The target was the PhiE125 gp8 family phage protein from Actinomycetes.

Target sequence: MSIVTLAEAKKQLRIDVSDTSDDDELQEYVDAITGVVEDYKKEIIEARQISQDLDLCGRRRFRLWRVPVISLVSIATFDGSTTWDVANMRTDPETGLVRVLSGPPVSGAVEVVYQAGYTTVPNRYKRGALVILQHNWETQRGKGGPVRGGVIGPEEVHPRFFYSIPRKALEWLGAPRPVVG

Starting nanobody: EVQLVESGGGVVQPGRSLRLSCAASGFLIRDSLMHWVRQAPGKGLEWIGNIDSEGIREYNPSLKSLVTISRDDSTNTLYLQMNSLRAEDTAIYYCAKSPDGSYVGYSPLLFDYWGKGTLVTVSS

Predicted structure:
Amino acid sequence: MSIVTLAEAKKQLRIDVSDTSDDDELQEYVDAITGVVEDYKKEIIEARQISQDLDLCGRRRFRLWRVPVISLVSIATFDGSTTWDVANMRTDPETGLVRVLSGPPVSGAVEVVYQAGYTTVPNRYKRGALVILQHNWETQRGKGGPVRGGVIGPEEVHPRFFYSIPRKALEWLGAPRPVVG
Amino acid sequence: EVQLVESGGGVVQPGRSLRLSCAASGFLIRDSLMHWVRQAPGKGLEWIGNIDSEGIREYNPSLKSLVTISRDDSTNTLYLQMNSLRAEDTAIYYCAKSPDGSYVGYSPLLFDYWGKGTLVTVSS
């Protein structure tokens, strides 16, 4: 799962697509880079399904915390006894605020399932991601960098990626979303 | 000192369910982005899913119907419920914590604390 492909990473690194000798390691970088960009930007970028648990008392307005919201998929009580028709609702993509326009308000312990992210990933996010990936590949690869955290997990996990984000990548990515209350 | 200790592993017959626990100390799981990850013999790491401080959960799409992540804030414990276990679910299961200030990152390379793992063997 990633906003960039292995082929795009190889092109960024000037690795011939037919040279597969490092594909497994490079794929790990490709898989990690989406999370780095999303954690920096404070938004979902790779479109995907989110499950959010809420406990509501007759509400016609409530908030989803993973933004931007593409669409609501379903709202139901956990036991499935009550469902709400998401067609009766409108969502502000940028804030995640949901309004119930018709039908009953939402009550009870519910699971809200929705799609968040971008249907088309902005090119600047892909470029920023590739700059970060290249920086780590060229400067941190094969080094025994500092272990993140105090407890060592599986042998093959080494937290040497993401110690610094190059300034050039920050220029592509722009500022993170502001924290809102 | 941050510590994560998984438990509940063991040998289980196919088709059964199993609940794993991860006891956390040195921080509050209710304030954290927490993950479950597994590693089958001879395979790479497979992210299972996560839960954040707001109770927002994401799952690996290939596992979504088989697993549920939950937590008990009063005991500072993370849970993984696994249903309809198959031989291919045999793996070491780890819990992991993202750095403070993390948002949604789910790659194991992003996690700063890990437990030692608990072995689950699904065998007839």
């Amino acid at each position: 799962m990633s906003i960039v492909t292995l082929a795009e990473a190889k092109k960024q690194l000037r690795i011939d697509v037919s040279d597969t000798s490092d594909d497994d390691e490079l794929q790990e970088y490709v898989d990690a880079i989406t999370g780095v960009v999303e954690d920096y930007k404070k938004e979902i970028i790779e479109a995907r399904q989110i499950s959010q648990d809420l406990d509501l008392c007759g509400r016609r307005r409530f908030r989803l915390w993973r933004v931007p919201v593409i669409s609501l998929v379903s709202i139901a009580t956990f036991d499935g006894s009550t469902t709400w028709d998401v067609a009766n609702m409108r969502t502000d993509p940028e804030t995640g605020l949901v309004r119930v326009l018709s039908g009953p308000p939402v009550s009870g312990a519910v699971e809200v399932v929705y799609q968040a992210g971008y249907t088309t990933v902005p090119n600047r996010y892909k470029r920023g991601a590739l700059v970060i990936l290249q920086h780590n590949w060229e400067t941190q690869r094969g080094k025994g960098g500092p272990v993140r955290g105090g407890v060592i997990g599986p042998e093959e996990v080494h937290p040497r990626f993401f110690y610094s984000i190059p300034r050039k990548a920050l220029e592509w990515l722009g500022a993170p979303r502001p924290v809102v209350g | 000192e941050v510590q994560l200790v998984e438990s509940g592993g063991g040998v289980v017959q196919p088709g059964r369910s199993l609940r794993l626990s991860c006891a956390a100390s040195g921080f509050l799981i209710r304030d954290s982005l927490m993950h479950w990850v597994r590693q089958a013999p001879g395979k790479g790491l497979e992210w299972i899913g996560n839960i954040d401080s707001e109770g927002i959960r994401e799952y690996n799409p290939s596992l979504k119907s088989l697993v549920t992540i939950s937590r008990d804030d009063s005991t500072n414990t993370l849970y993984l419920q696994m249903n309809s276990l198959r031989a291919e679910d045999t793996a070491i299961y780890y819990c992991a914590k993202s750095p403070d200030g993390s948002y949604v990152g789910y790659s194991p390379l992003l996690f700063d604390y890990w437990g030692k793992g608990t072995l689950v063997t699904v065998s007839s």

All structures and binding outcomes described here were predicted by computation, and none was measured.

## Step 1: Pro99Arg/Asp100Gly/Tyr106Arg

Three swaps were made in the binder's CDR3 (numbered sequentially along the chain). Pro99 and Asp100 had no stable partners, while Tyr106 hydrogen-bonded to target Glu46. The variant was predicted to bind more tightly and became the template for further swaps. Arg99 bonded to the backbone of target Phe161, and Arg106 formed a salt bridge with Glu46 despite lying near the target's positive Arg48. Either contact could have contributed.

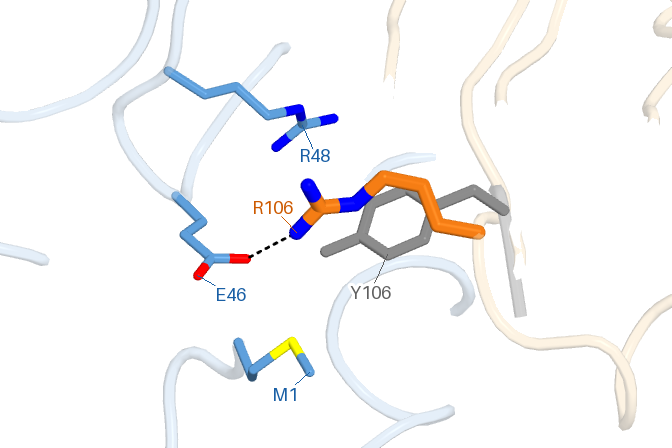
Tyr106Arg, with the old side chain in gray, the new in orange, and target Met1, Glu46 and Arg48 in blue. Here and below, any dashes link polar atoms that lie close in one sampled model; the text goes by what most predictions agree on, which may be fewer bonds.

## Step 2: Ser107Val/Leu109Arg/Asp112Gln

In CDR3, Ser107 touched target Ala32, Leu109 lay against Glu28, Ala32 and Phe161, and Asp112 paired with Arg160. Replacing them was predicted to be highly damaging. Val107 kept its neighbour and Arg109 gained a salt bridge to Glu28, which apparently could not repay the loss of leucine's nonpolar contacts and the Arg160 pairing.

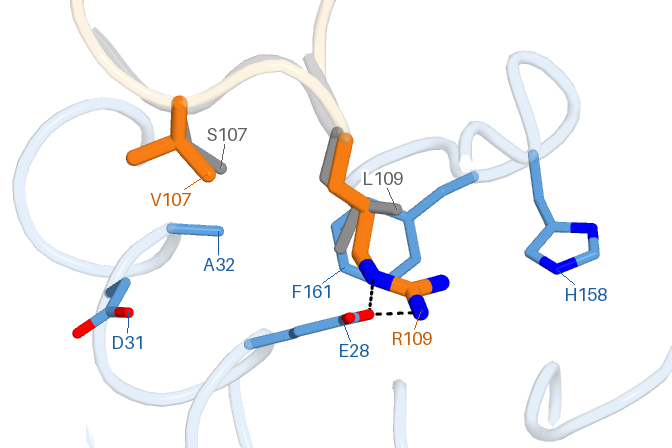
Leu109Arg and Ser107Val with target Glu28, Asp31, Ala32 and Phe161.

## Step 3: Ile56Val/Arg106Tyr

Ile56 in CDR2 rested against target Gln52, Trp65 and Arg66, while Arg106 paired with Glu46. The double swap was expected to hurt. Valine kept the same partners, whereas tyrosine exchanged the salt bridge for hydrogen bonds to target Glu46 and the Met1 backbone. The missing charge was a plausible cause, though neither swap was isolated here.

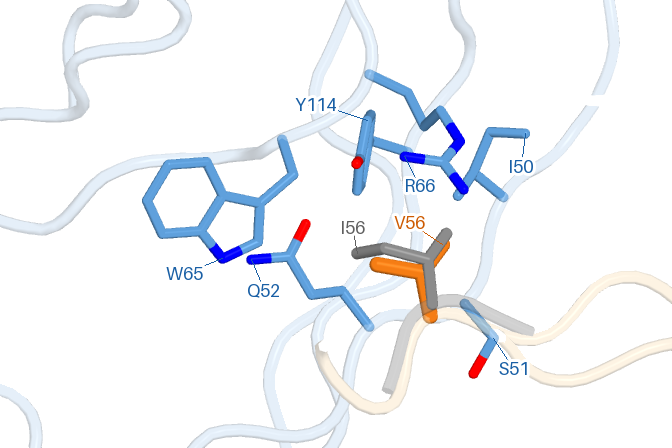
Ile56Val beside target Gln52, Trp65 and Arg66.

## Step 4: Glu54Ala/Ser102Gly/Leu110Lys

Glu54 in CDR2 formed a salt bridge with target Arg66, which Ser102 in CDR3 only grazed. Leu110 covered target Ala32, Gly35, Val36 and Phe161. The variant was predicted to bind far more weakly and could not be placed reliably on the target. Putting lysine's charge on a nonpolar patch may have been costly, as may losing the salt bridge or loosening the loop with glycine.

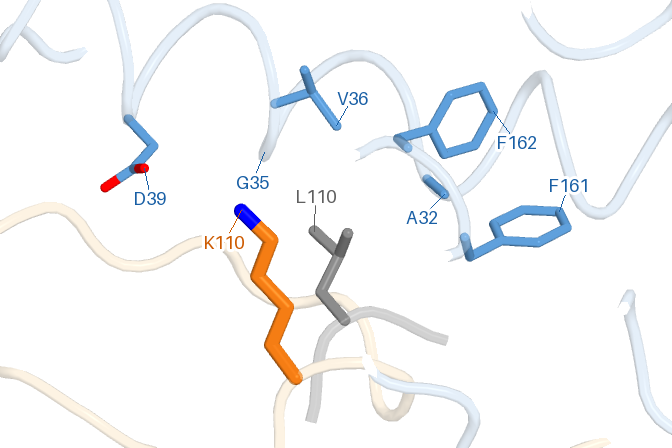
Leu110Lys with target Ala32, Gly35, Val36 and Phe161.

## Step 5: Leu110Ser

Leu110, seated between the target helix carrying Ala32 and the ring of Phe161, was next replaced alone. Binding was predicted to be weaker. Serine made only glancing contact with Phe161, and binder Leu109 lost its hold on that residue too, suggesting that the patch needed a sizeable hydrophobic side chain.

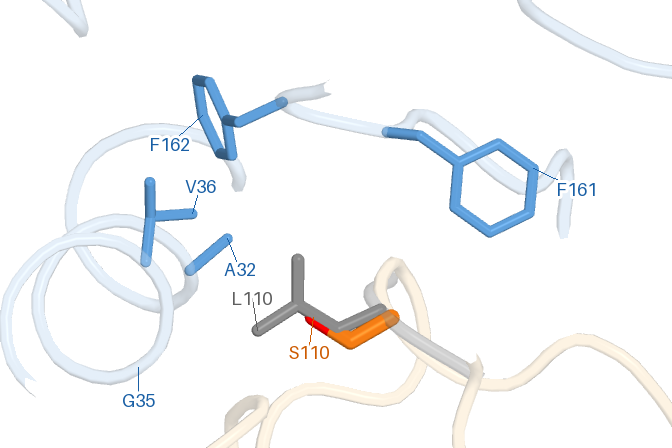
Leu110Ser facing target Ala32, Gly35, Val36 and Phe161.

## Step 6: Ser102Tyr

Ser102, at the fringe of target Arg66, was exchanged for a much larger aromatic residue. The swap was expected to hurt. Tyr102 gained a hydrogen bond to Arg66 through its own backbone, so the contacts did not explain the result.

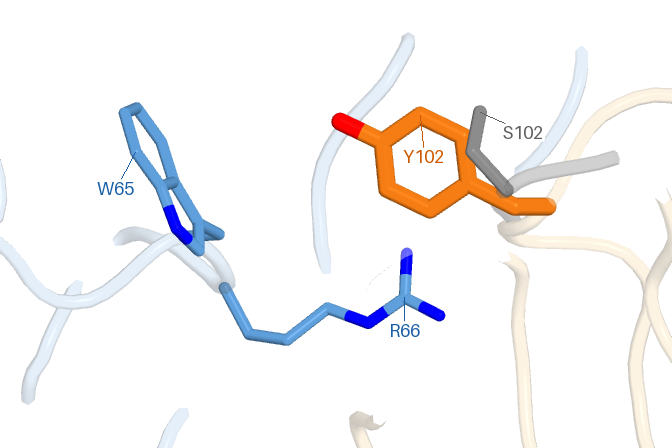
Ser102Tyr near target Trp65 and Arg66.

## Step 7: Ser102Asp/Tyr103Leu/Ser107Lys

Tyr103 in CDR3 nestled among target Asp39, Lys42, Glu43 and Arg66 and bonded to the Lys42 backbone. Ser102 and Ser107 lay by target Arg66 and Ala32, respectively. The combination was predicted to be severely damaging, and no dependable binding arrangement emerged. Losing the aromatic ring or crowding the helix with lysine could each have been responsible.

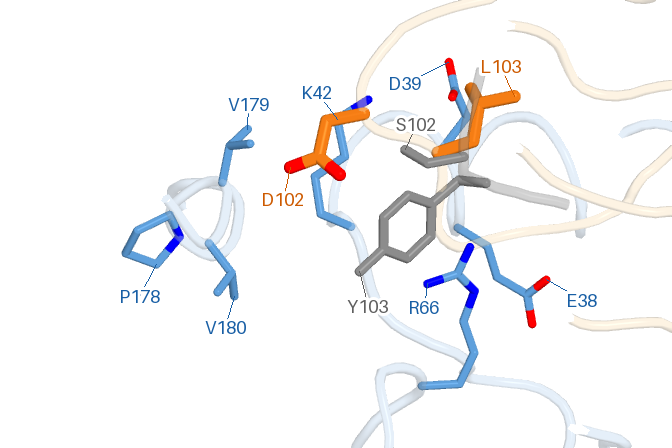
Tyr103Leu and Ser102Asp laid onto the template's pose, with target Glu38, Asp39, Lys42 and Arg66.

## Step 8: Ile56Gln/Arg99Met

Ile56 contacted target Gln52, Trp65 and Arg66, and Arg99 bonded to the Phe161 backbone. This variant was predicted to bind more weakly. Gln56 reached target Ile50 and hydrogen-bonded to Tyr114 but left Arg66, while Met99 leaned on target Pro159. These new contacts were probably worth less than the hydrophobic fit and hydrogen bond they replaced.

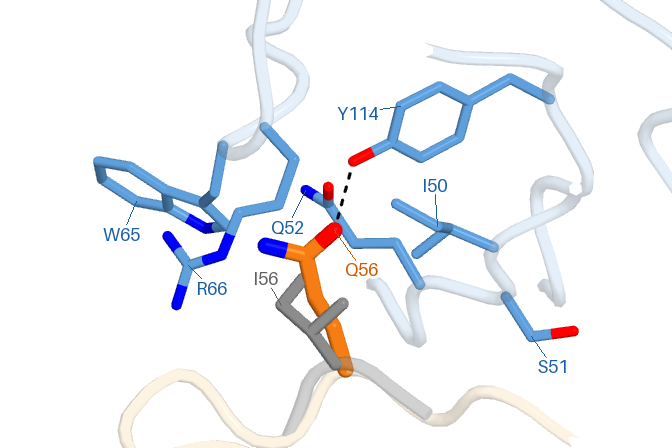
Ile56Gln among target Ile50, Gln52, Trp65, Arg66 and Tyr114.

## Step 9: Arg106Tyr

Arg106, the partner of target Glu46 and a neighbour of Arg48, was returned to tyrosine on its own. The variant was predicted to bind much more weakly. Tyrosine touched target Met1 and hydrogen-bonded to Arg48 but no longer engaged Glu46, which supported a role for the positive charge. The contacts did not reveal why the penalty had been milder alongside Ile56Val.

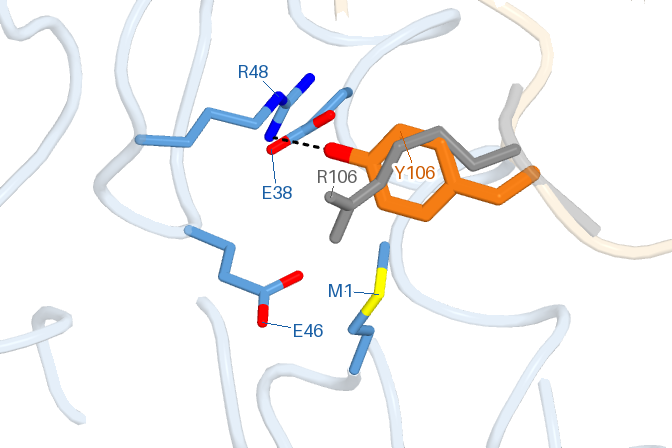
Arg106Tyr with target Met1, Glu46 and Arg48.

## Step 10: Glu58Ser

Glu58 in CDR2 lay against target Ile50 and formed a salt bridge with Arg48. Shortening it to serine was predicted to be advantageous, and the variant became the template. Ser58 still touched Arg48, but the binder shifted. Its Tyr59 formed a backbone-to-backbone hydrogen bond with target Gln49, Pro61 met Arg48, and the Gly101 backbone bonded to target Asp39. The smaller residue may have let CDR2 settle along the target strand, outweighing the lost salt bridge.

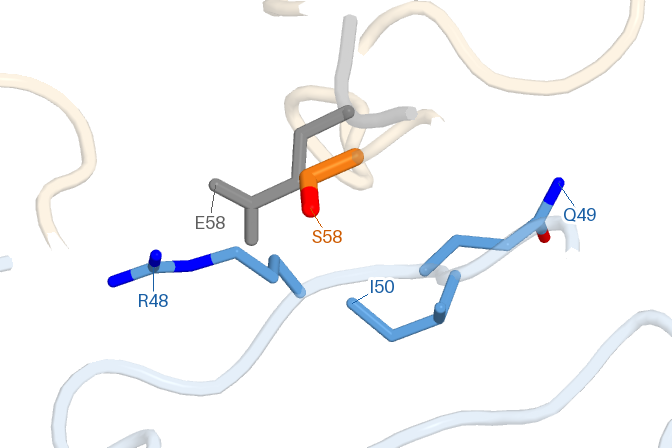
Glu58Ser beside target Arg48, Gln49 and Ile50.

## Step 11: Arg57Thr

Arg57 in CDR2 formed salt bridges with target Asp53 and Glu111 and hydrogen-bonded to Ser51, including backbone to backbone. Threonine was expected to hurt badly, and the modelled complex became unreliable. A short, neutral side chain presumably could not stand in for arginine between the acidic residues.

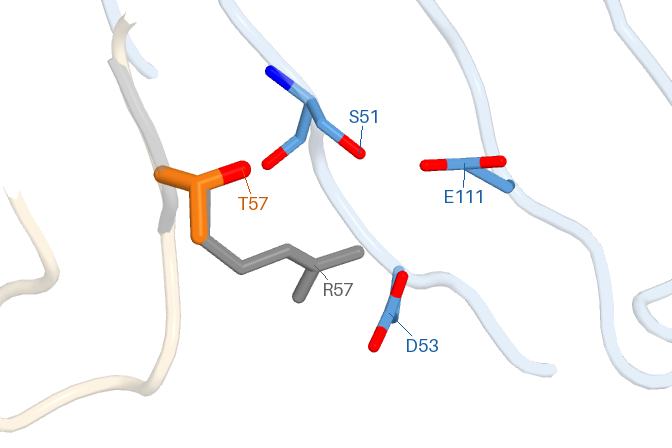
Arg57Thr laid onto the template's pose, with target Ser51, Asp53 and Glu111.

## Step 12: Tyr103Trp/Arg106His

Tyr103 now sat among target Glu38, Lys42, Glu43, Ile44 and Arg66, while Arg106 still paired with Glu46. The swaps were predicted to be damaging. The binder moved, with Trp103 contacting target Asp39 in place of Glu38 and Ile44, and His106 touching only Met1. The lost salt bridge was again a likely factor, although the larger ring may also have mattered.

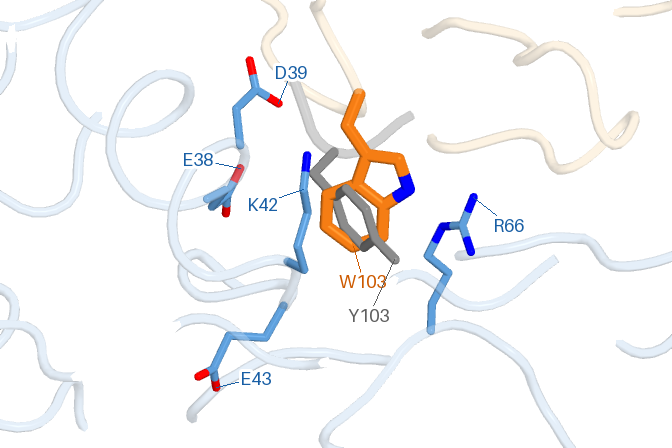
Tyr103Trp with target Glu38, Asp39, Lys42, Glu43 and Arg66, the old binder laid onto the new pose.

## Step 13: Glu54Arg/Ser107Ala

In this template Glu54 rested on target Trp65, and Ser107 touched Ala32 and bonded to the Gly35 backbone. The variant was predicted to bind more tightly and was carried forward as the template. Arg54 stayed against Trp65, while Ala107 merely brushed target Asp31, Ala32 and Gly35. Arginine can interact favourably with an aromatic ring, but the contacts offered no clear explanation, and neither swap could be credited alone.

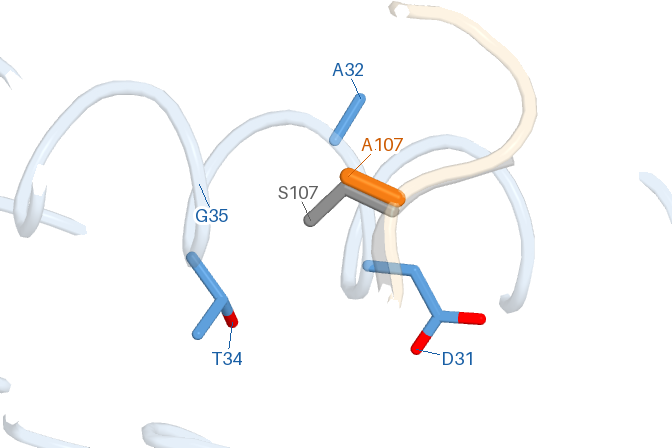
Ser107Ala near target Asp31, Ala32, Thr34 and Gly35.

## Step 14: Tyr59Arg/Leu109Asp

Tyr59 shared a backbone hydrogen bond with target Gln49, and Leu109 was surrounded by target Glu28, Tyr29, Ala32, Pro146 and Phe161. Binding was predicted to be far weaker after the swaps. The binder shifted, Arg59 lost the strand bond, and Asp109 made only a hydrogen bond to the Phe161 backbone. A carboxylate was probably ill suited to a largely nonpolar site bordered by glutamate.

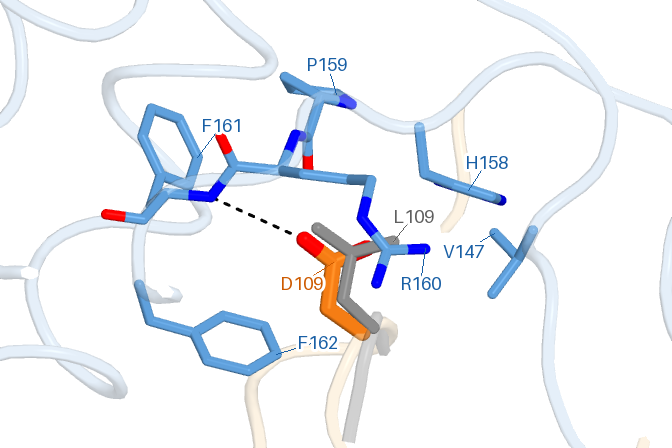
Leu109Asp with target Val147, Arg160 and Phe161, the old binder laid onto the new pose.

## Step 15: Arg57Phe/Leu110Met

Arg57 engaged target Ser51, Asp53 and Glu111, and Leu110 now covered Ala32, Gly35, Val36 and Tyr163. The pair of swaps was predicted to be very damaging, leaving no trustworthy model of the complex. The resemblance to step 11 pointed to the removal of Arg57, and methionine's own effect remained unknown.

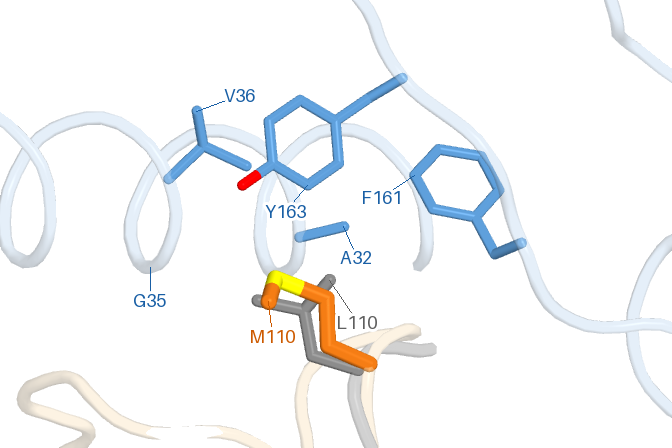
Leu110Met laid onto the template's pose, with target Ala32, Gly35, Val36 and Tyr163.

## Step 16: Arg54Lys/Tyr103Leu

Arg54 lay on target Trp65, and Tyr103 occupied its site among Glu38, Lys42, Glu43, Ile44 and Arg66. The variant was predicted to bind much more weakly. Lys54 found no lasting partner, and Leu103 lost both the contact with target Ile44 and the backbone bond to Arg48. Flat guanidinium and aromatic groups may have fitted these surfaces better, though their shares could not be separated.

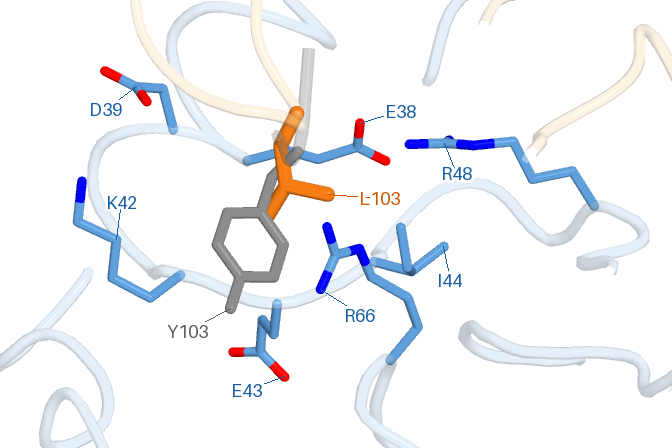
Tyr103Leu among target Glu38, Lys42, Glu43, Ile44, Arg48 and Arg66.

## Step 17: Asp112Thr

Asp112, near the end of CDR3, no longer had a consistent target partner. Its replacement by threonine was expected to hurt. Thr112 gained a backbone hydrogen bond with target Val157 and other contacts appeared nearby, while binder Val104 left target Gly35. These changes did not clearly account for the outcome.

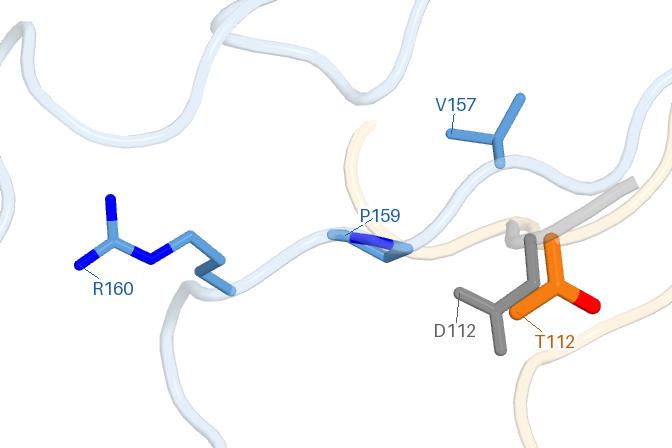
Asp112Thr near target Val157, Pro159 and Arg160.

## The resulting design

The best design was the template from step 13, carrying Glu54Arg/Glu58Ser/Pro99Arg/Asp100Gly/Tyr106Arg/Ser107Ala. It was predicted to bind far more tightly than the starting nanobody, with a confidently modelled interface.

Final sequence: EVQLVESGGGVVQPGRSLRLSCAASGFLIRDSLMHWVRQAPGKGLEWIGNIDSRGIRSYNPSLKSLVTISRDDSTNTLYLQMNSLRAEDTAIYYCAKSRGGSYVGRAPLLFDYWGKGTLVTVSS

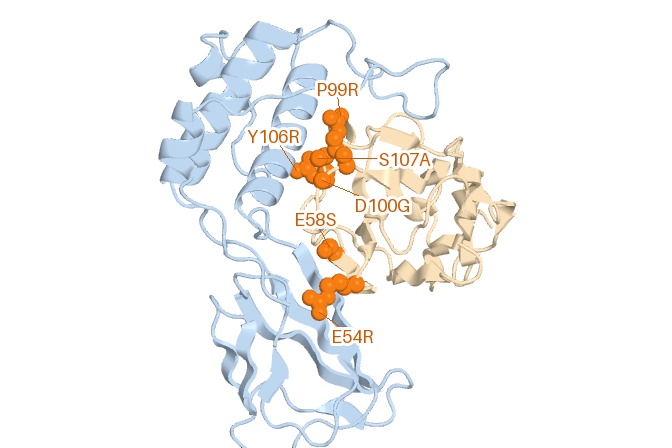
The final complex, with the target in pale blue, the binder in pale orange and the swapped side chains as orange spheres.

In CDR2, the predictions favoured Arg57 reaching target Asp53 and Glu111, a small serine at 58, and backbone pairing of residues 57 and 59 with target Ser51 and Gln49. In CDR3, they favoured Arg106 near target Glu46 and Asp31, and hydrophobic Leu110 against the helix. Combined swaps lent less direct support to hydrophobic Ile56 and Leu109, aromatic Tyr103, a small residue at 107, and arginines at 54 and 99. The predictions argued against removing the positive charge at 57 or 106, placing polar or charged side chains at 109 or 110, and introducing tyrosine at 102 or threonine at 112.